An aspartate on one of the target's helices offers hydrogen bonds to both CDR1 and CDR2 of the starting nanobody. Nearby, CDR3 sets a lysine against acidic residues and phenylalanines against a hydrophobic patch. The target is a VWFA domain-containing protein from Agaricomycetes. Every structure and outcome here is computed, with a model's judgment of the interface standing in for an experiment.

Target sequence: MDLIRRITGTPKSSSHGDGLPDYNTEQALQVLRDYDIVFLVDDSGSMYGSRWAEAGRALAGVTRTAAQYDSNGVDIYFLNSPTHGLSMTSEADVMKLFQSIEPYGPTPTGDRLDRLMGMYLTYMEGARTQNMAPPKPINFIVITDGVATDDVTSVIVNAANRLERNNALLSQLGIQFFQIGNDSAATKSLKQLDNELTEKYKIRDIVDTTPYKKKPLTEKAIIKVLLGGINRRVDKQGGGAVLQK

Starting nanobody: EVQLVESGGGVVQPGGSLRLSCAASGFTFSDYYMYWYRQAAGIERELIASILTSGITSYVDSVKGRFTISRDNSENTMYLQMNSLRAEDTGLYYCAAAEPGKFFRRGGYTPDYWGQGTLVTVSS

Backbone model:
């Protein structure tokens, strides 16, 4: 009886499925404390219903996990709504935030990302000229169900150029796109962002994408993607891996 | 009293190696982000490497693959292993320490402490 349970134990999230090794949760959370994580959530009309509930549950889960190890919480912004949550630490408060918003309108991913990154990059540039330490490294996590209605490429290229002009550390800023829902045009658009920008525009690699994988968006999936993006940039720098070997 | 004291600088041939140390005292070393900066004559001081509290390292492109930053929290010491040194690596090397802060809430980051520097000369 006990042997059968050992053999049939908890299903593995398998590193083979997503290319990432499994991680120790405590070690992973310690690594994530060193980064500022900013969620930018698609609240366009197509997000209404089950996609919105799915996003709310996933981010509430990430918030609960982060609160165990970081009293500063997570930051949550939306594409259309001016409402936001700064330093959120309560799962219930994240759910209330999502309930206060009814998804509506277009998908202005470029404009909103440009504003948030612009604030960060302006501070980084000022710190450099004043001989101050750079700001904490930052990852922007864009959760979207569709193709942007504006120009995201130009925003990313401009940010990459600002990082290069300022000799920024290679891990200073990252952007992760995470697809919710199964829209094939969105899947294709995200893969093009990940695969084509660096070579086509001759810029540093700051974008990672997670297209639809026939699974719901979960807290665990978000954490794996964040750690994977950090590990890729560290590996390119010749540093030690941040995930279990 | 807080101190950051660099050591290990010297004169080295192109292609050679040096190991710099930064001994820290007067603060909780394991809670601080640690940095190496360098300054060549007539040029502003530049950040070249960081090591965060989790042990995550990052580099500027010009030193990637040649330099390795590390820390030993039990000895309150940070290191910079410099390999494949080039003439353009000549300069004064500083360590720095800063307490972490969240950007969108705390306005980012201020440096707290600096060392006096150690000179590295790569003679061509």
């Amino acid at each position: 009886m006990d042997l059968i349970r050992r053999i049939t134990g908890t299903p593995k999230s398998s590193s083979h499925g997503d290319g990432l090794p499994d991680y120790n949760t405590e070690q992973a959370l310690q690594v994530l404390r060193d980064y500022d994580i900013v969620f930018l959530v698609d609240d366009s009309g197509s997000m209404y219903g089950s996609r919105w509930a799915e996003a709310g549950r996933a981010l509430a889960g990430v918030t609960r996990t982060a609160a165990q190890y970081d009293s500063n919480g997570v930051d949550i912004y939306f594409l259309n709504s001016p409402t936001h949550g700064l330093s959120m630490t309560s799962e219930a408060d994240v759910m209330k935030l999502f309930q206060s918003i009814e998804p509506y309108g277009p998908t202005p991913t470029g404009d909103r990302l440009d504003r948030l990154m612009g604030m960060y990059l302006t501070y980084m540039e000022g710190a450099r000229t004043q001989n101050m330490a750079p700001p904490k490294p930052i990852n922007f996590i864009v959760i979207t169900d569709g193709v942007a209605t504006d120009d995201v490429t130009s925003v990313i290229v401009n940010a990459a150029n600002r990082l290069e002009r300022n000799n920024a550390l290679l891990s200073q800023l990252g952007i992760q796109f995470f697809q919710i829902g199964n829209d094939s045009a969105a899947t294709k658009s995200l893969k093009q962002l990940d695969n084509e920008l660096t070579e086509k525009y001759k810029i540093r690699d700051i974008v990672d994408t997670t297209p639809y994988k026939k699974k719901p968006l979960t807290e665990k999936a978000i954490i794996k993607v964040l750690l994977g993006g950090i590990n890729r940039r560290v590996d390119k720098q010749g540093g030690g891996a941040v995930l279990q070997k | 009293e807080v101190q950051l004291v660099e050591s290990g600088g010297g004169v080295v041939q192109p292609g050679g190696s040096l190991r710099l140390s930064c001994a820290a005292s007067g603060f909780t070393f394991s809670d601080y982000y640690m940095y190496w900066y360098r300054q060549a004559a007539g040029i502003e001081r530049e950040l070249i490497a960081s090591i965060l509290t989790s042990g995550i390292t990052s580099y500027v492109d010009s030193v990637k693959g040649r330099f390795t930053i590390s820390r030993d929290n039990s000895e309150n010491t940070m290191y910079l292993q410099m390999n494949s040194l080039r003439a353009e690596d000549t300069g004064l090397y500083y360590c720095a320490a800063a307490e972490p802060g969240k950007f969108f809430r705390r306005g980012g980051y201020t440096p707290d402490y600096w060392g006096q520097g150690t000179l590295v000369t790569v003679s061509s």

Positions run sequentially along each chain, without antibody numbering.

What happens if we change G to V at position 101, in the binder's CDR3?

Prediction: The mutant ranks higher than the start and becomes the running best. Like glycine, valine only grazes target D36 and K136, while binder Y59 loses its backbone hydrogen bond to target L170 and its packing against Q237. The contacts do not explain the gain; perhaps the branched side chain steadies the loop.

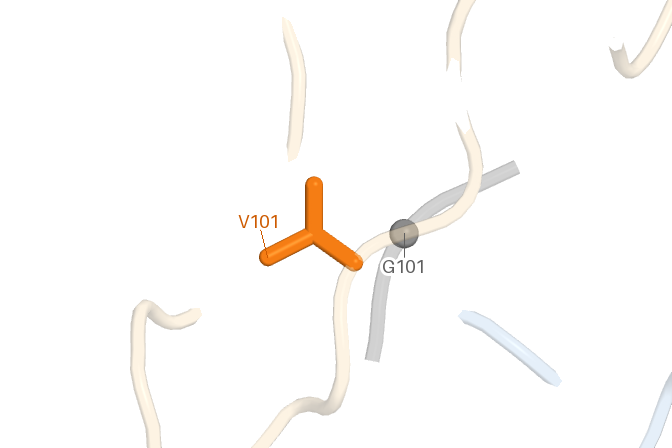
G to V at position 101, with the old side chain gray and the new orange; target residues, blue in close-ups, are too distant to appear. Each close-up shows one of several predicted models, with close polar atoms joined by dashes; the text follows the consensus of the predictions, so the two can differ.

How about Y to K at position 33, in CDR1?

Prediction: It scores far below the running best. Tyrosine lies against target D34 and K136 and hydrogen-bonds to the D34 backbone. Lysine finds no lasting contact, plausibly because it lacks the ring and brings positive charge near K136.

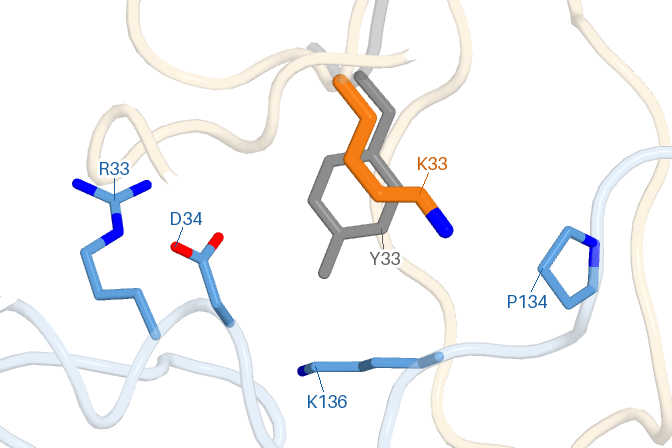
Y to K at position 33, with target R33, D34, P134 and K136.

What if we combine Y to V at position 35, in CDR1, with F to I at position 104, in CDR3?

Prediction: This mutant is predicted to bind far worse. Binder Y35 normally touches target A133, and F104 nestles among target V38, L116, M119, I138 and F140. Smaller side chains may leave gaps, but the mutant cannot be placed reliably, and neither change is tested alone.

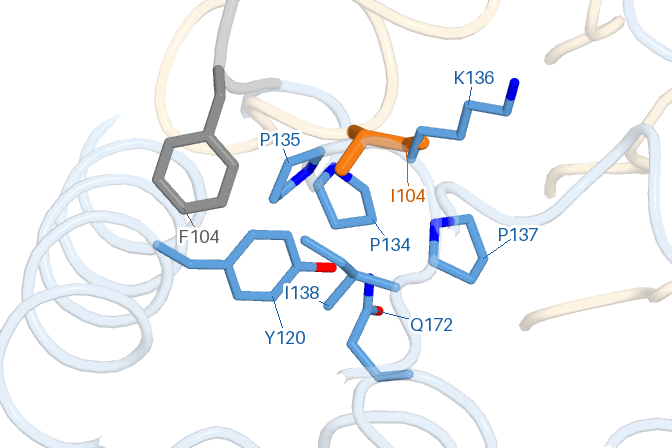
F to I at position 104, overlaid on the earlier pose, with target residues including Y120, P137 and I138.

Within CDR2, what comes of S to N at position 54 together with S to L at position 58?

Prediction: The pair ranks far lower. In the running best, binder S54 touches target V31 and hydrogen-bonds to D34, while binder S58 rests against target L169. The mutant's placement is too uncertain to say what replaces these contacts or which change is responsible.

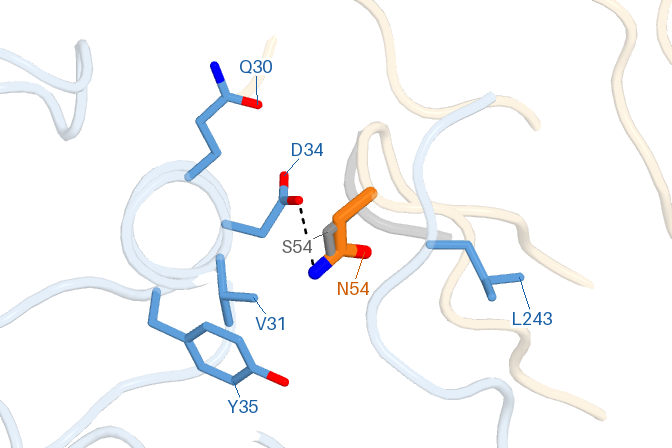
S to N at position 54, with target Q30, V31, D34, Y35 and L243.

And S to R at position 54, on its own?

Prediction: It ranks lower than the running best. Arginine keeps the backbone hydrogen bond to target D34 and adds a bond to Q30, but serine's side-chain bond to D34 and contact with V31 disappear, and the binder shifts. A small hydroxyl seems to fit this aspartate better than a long, oppositely charged side chain.

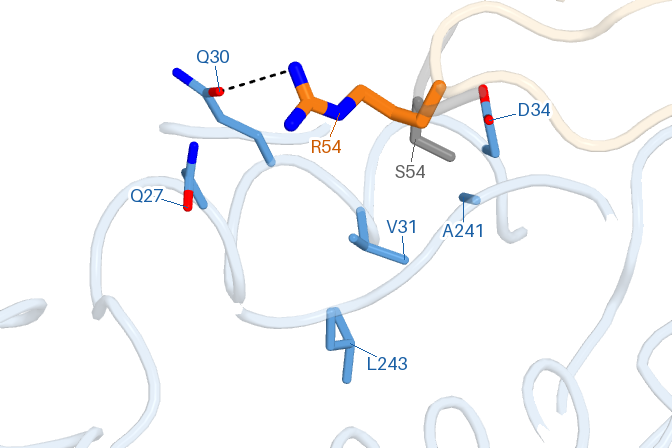
S to R at position 54, with target residues including Q30, V31 and D34.

What follows from S to K at position 58, in CDR2, plus F to N at position 103, in CDR3?

Prediction: Predicted binding is far worse. Binder S58 normally meets target L169, while F103 lays its ring against target M119, Y120 and Y123 and bonds through its backbone to D36. Polar asparagine would probably cover that patch poorly, but no dependable arrangement emerges, and the lysine may share the blame.

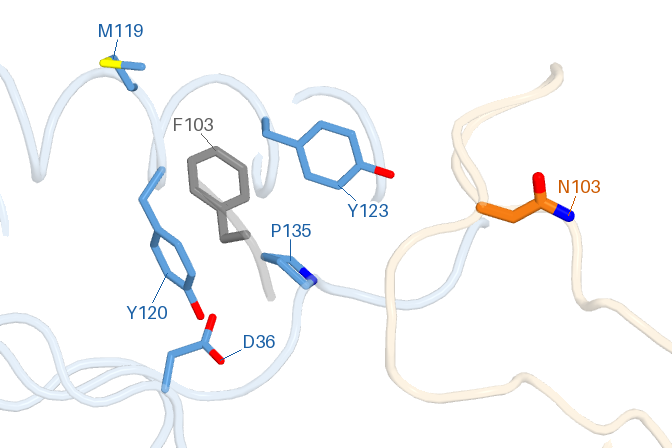
F to N at position 103, overlaid on the earlier pose, with target D36, M119, Y120, Y123 and P135.

How does K to L at position 102, in CDR3, fare?

Prediction: It scores far below the running best. Lysine forms salt bridges with target D36 and D75, hydrogen-bonds to the G73 backbone and touches N72 and S87. Leucine retains only N72, and binder F104 loses target I138 and F140. A hydrocarbon seems ill suited to this acidic spot.

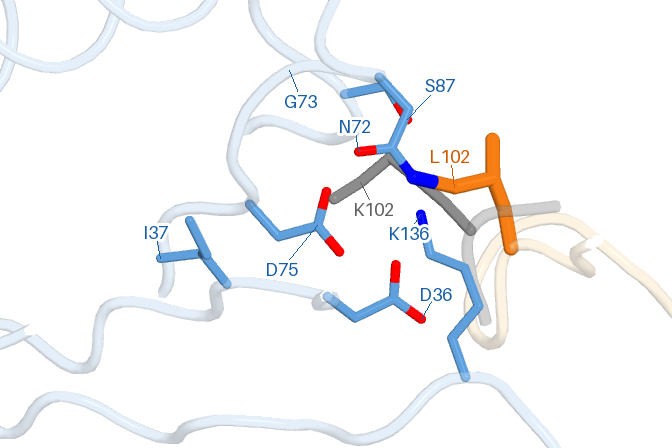
K to L at position 102, with target residues including D36, N72, G73 and D75.

What about K to Y at position 102?

Prediction: This mutant also ranks far lower. Tyrosine touches target D36, N72 and D75 and hydrogen-bonds to D75, but the salt bridges and the G73 bond are gone. Together, the two replacements suggest that positive charge matters here, and that a neutral donor cannot substitute.

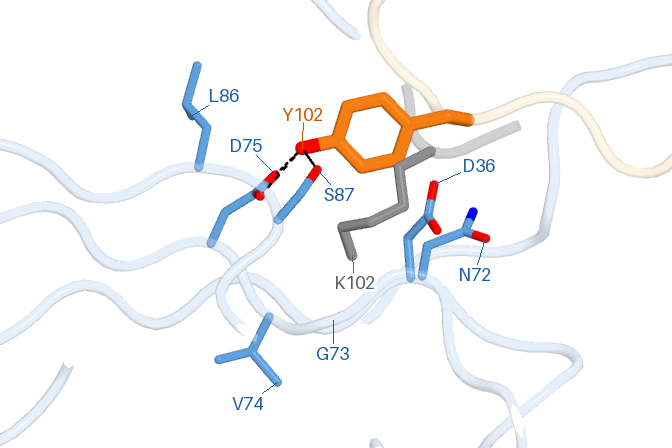
K to Y at position 102, with target residues including D36, N72 and D75.

Where do we land with L to E at position 52, in CDR2, and R to A at position 105, in CDR3?

Prediction: The mutant scores far below the running best and docks differently. Leucine leans on target D34, whereas glutamate has no stable partner. Arginine skims target S87, whereas alanine meets Y123. Repulsion between glutamate and D34 is plausible, though the changes cannot be separated.

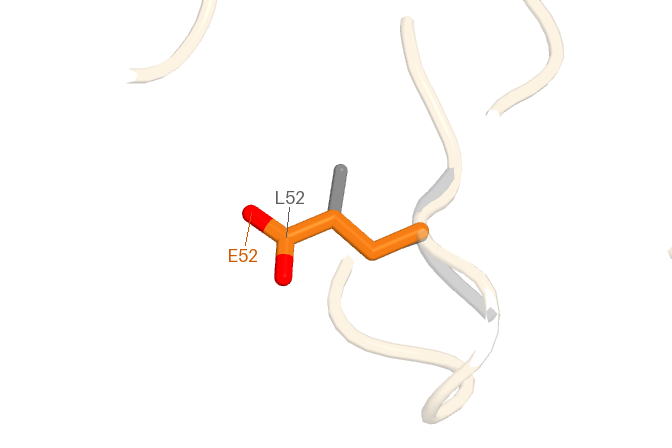
L to E at position 52, with the old binder overlaid on the new pose and no target residue near enough to draw.

What do we expect from T to A at position 57, in CDR2, with Y to F at position 109, in CDR3?

Prediction: The pair is predicted to bind better, and both changes join V101 in the running best. Threonine has no lasting contact, while alanine brushes target V234, D235, G239 and G240. Position 109 trades a backbone hydrogen bond to target Y123 and packing against P135 for contact with M132. Methionine is a natural partner for phenylalanine, but either change could supply the gain.

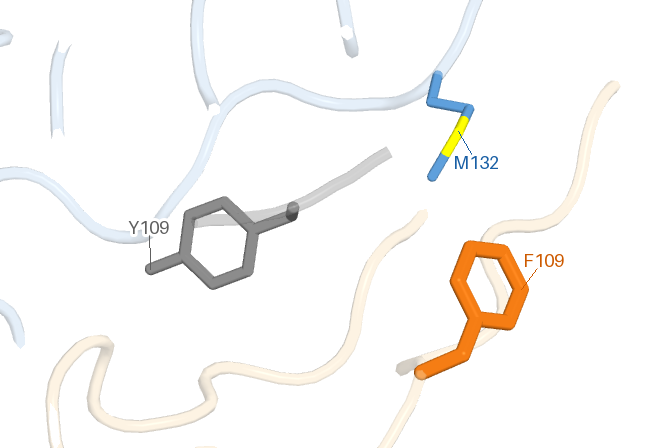
Y to F at position 109, with target M132 and the old binder overlaid on the new pose.

What of S to M at position 50, in CDR2, alongside R to H at position 105, in CDR3?

Prediction: This combination ranks lower. Methionine presses against target L169, which serine only grazes; histidine keeps arginine's faint contact with target S87 but not L86. Elsewhere, binder E44 loses its salt bridge to target R128, and binder F109 leaves target M132. Those losses may outweigh the added packing.

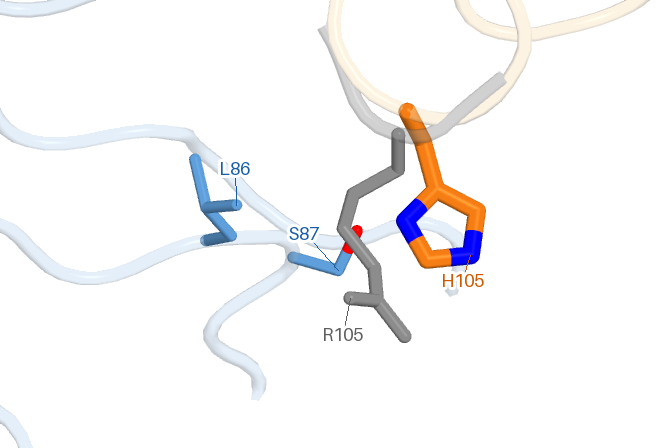
R to H at position 105, with target L86 and S87.

What if we change V to G at position 101, restoring the original CDR3 residue?

Prediction: The mutant ranks far lower. Valine skims target D36 and K136, and glycine only K136. Hydrogen bonds appear elsewhere, but binder Y33, E44 and K102 lose contacts with target P137, R128 and S87, respectively. Valine again appears to act indirectly, perhaps by limiting the loop's flexibility.

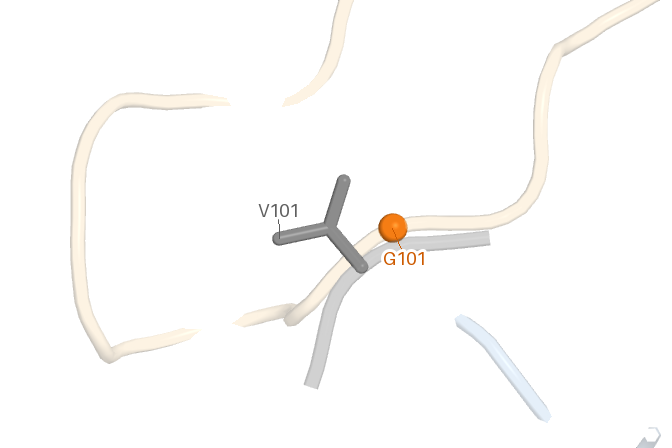
V to G at position 101, with no target residue close enough to show.

How does the interface respond to Y to R at position 33, in CDR1?

Prediction: Binding is predicted to be far worse. Arginine still touches target K136 and bonds to the backbones of P134 and P135, but gives up tyrosine's contacts with D34 and P137 as the binder shifts. Both basic replacements fare badly, suggesting a preference for the neutral ring.

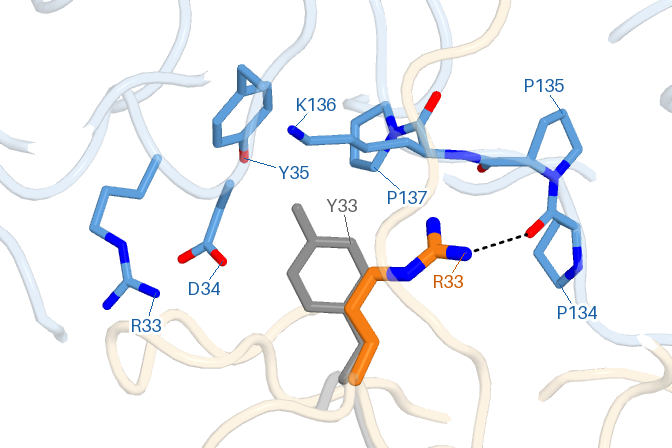
Y to R at position 33, with target residues including D34, P134, P135, K136 and P137.

What does I to K at position 56, in CDR2, do?

Prediction: It scores far below the running best. Isoleucine sits against target V31 and V242. Lysine instead hydrogen-bonds to target N231, and binder S58 loses target L169. The polar bond apparently cannot repay the lost hydrophobic packing.

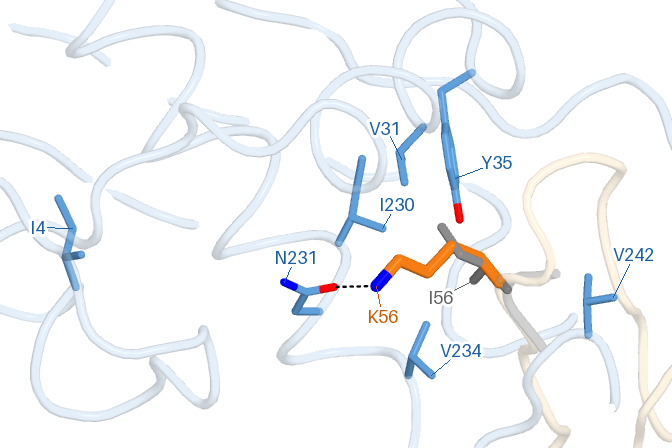
I to K at position 56, with target residues including V31, N231 and V242.

And how about S to E at position 58, also in CDR2?

Prediction: The mutant ranks higher and becomes the running best. Glutamate keeps serine's contact with target L169 and hydrogen bond to S171, adds bonds to the L170 and S171 backbones, and reaches V234 and Q237. Binder I56 gains target Y35 and V234, though some packing elsewhere is lost. A carboxylate readily accepts hydrogen bonds from backbone amides, which may explain the improvement.

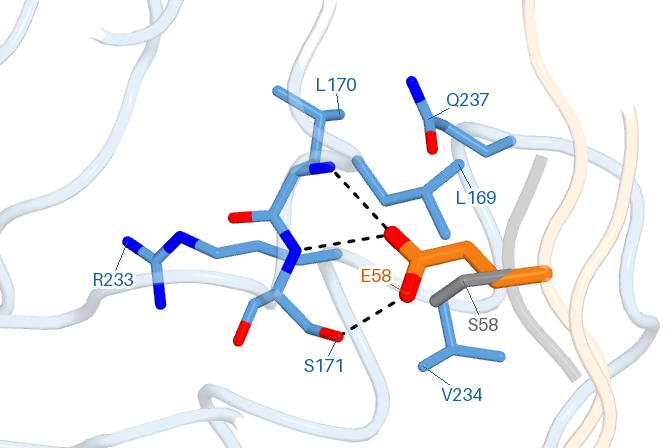
S to E at position 58, with target L169, L170, S171, R233, V234 and Q237.

This mutant is the best overall, carrying T to A at position 57, S to E at position 58, G to V at position 101 and Y to F at position 109. It ranks far higher than the start, and its interface is predicted with confidence.

Final nanobody: EVQLVESGGGVVQPGGSLRLSCAASGFTFSDYYMYWYRQAAGIERELIASILTSGIAEYVDSVKGRFTISRDNSENTMYLQMNSLRAEDTGLYYCAAAEPVKFFRRGGFTPDYWGQGTLVTVSS

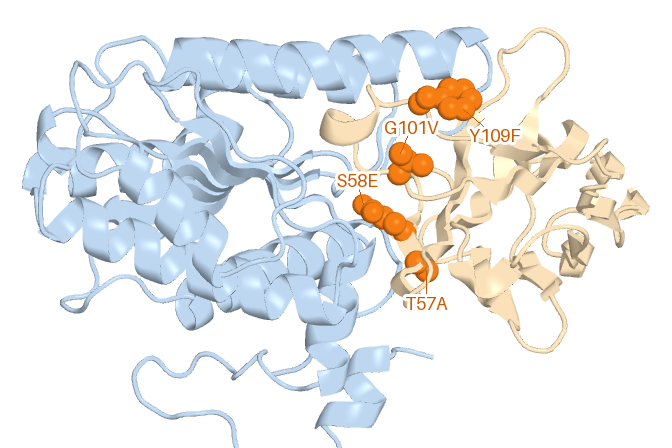
The final complex, with the target pale blue, the binder pale orange and side chains that differ from the start as orange spheres.

So what does this target want? Around target D34, the predictions favor tyrosine at binder position 33 and a small hydroxyl at 54, supported by binder L52 and T53. They favor lysine at 102 for target D36 and D75, a hydrophobic side chain at 56 for target V31 and V242, and glutamate at 58 for the backbone of target L170 and S171. Valine is preferred to glycine at 101 despite making little contact, and binder A57 and F109 are favored as a pair. Binder F103 and F104 cover the hydrophobic patch around target M119, although neither is changed alone.

The predictions argue against basic side chains at binder positions 33, 54 and 56, and against removing the charge at 102. More tentatively, since the evidence comes from paired changes, they discourage an acid at 52 and giving up the rings at 35, 103 and 104.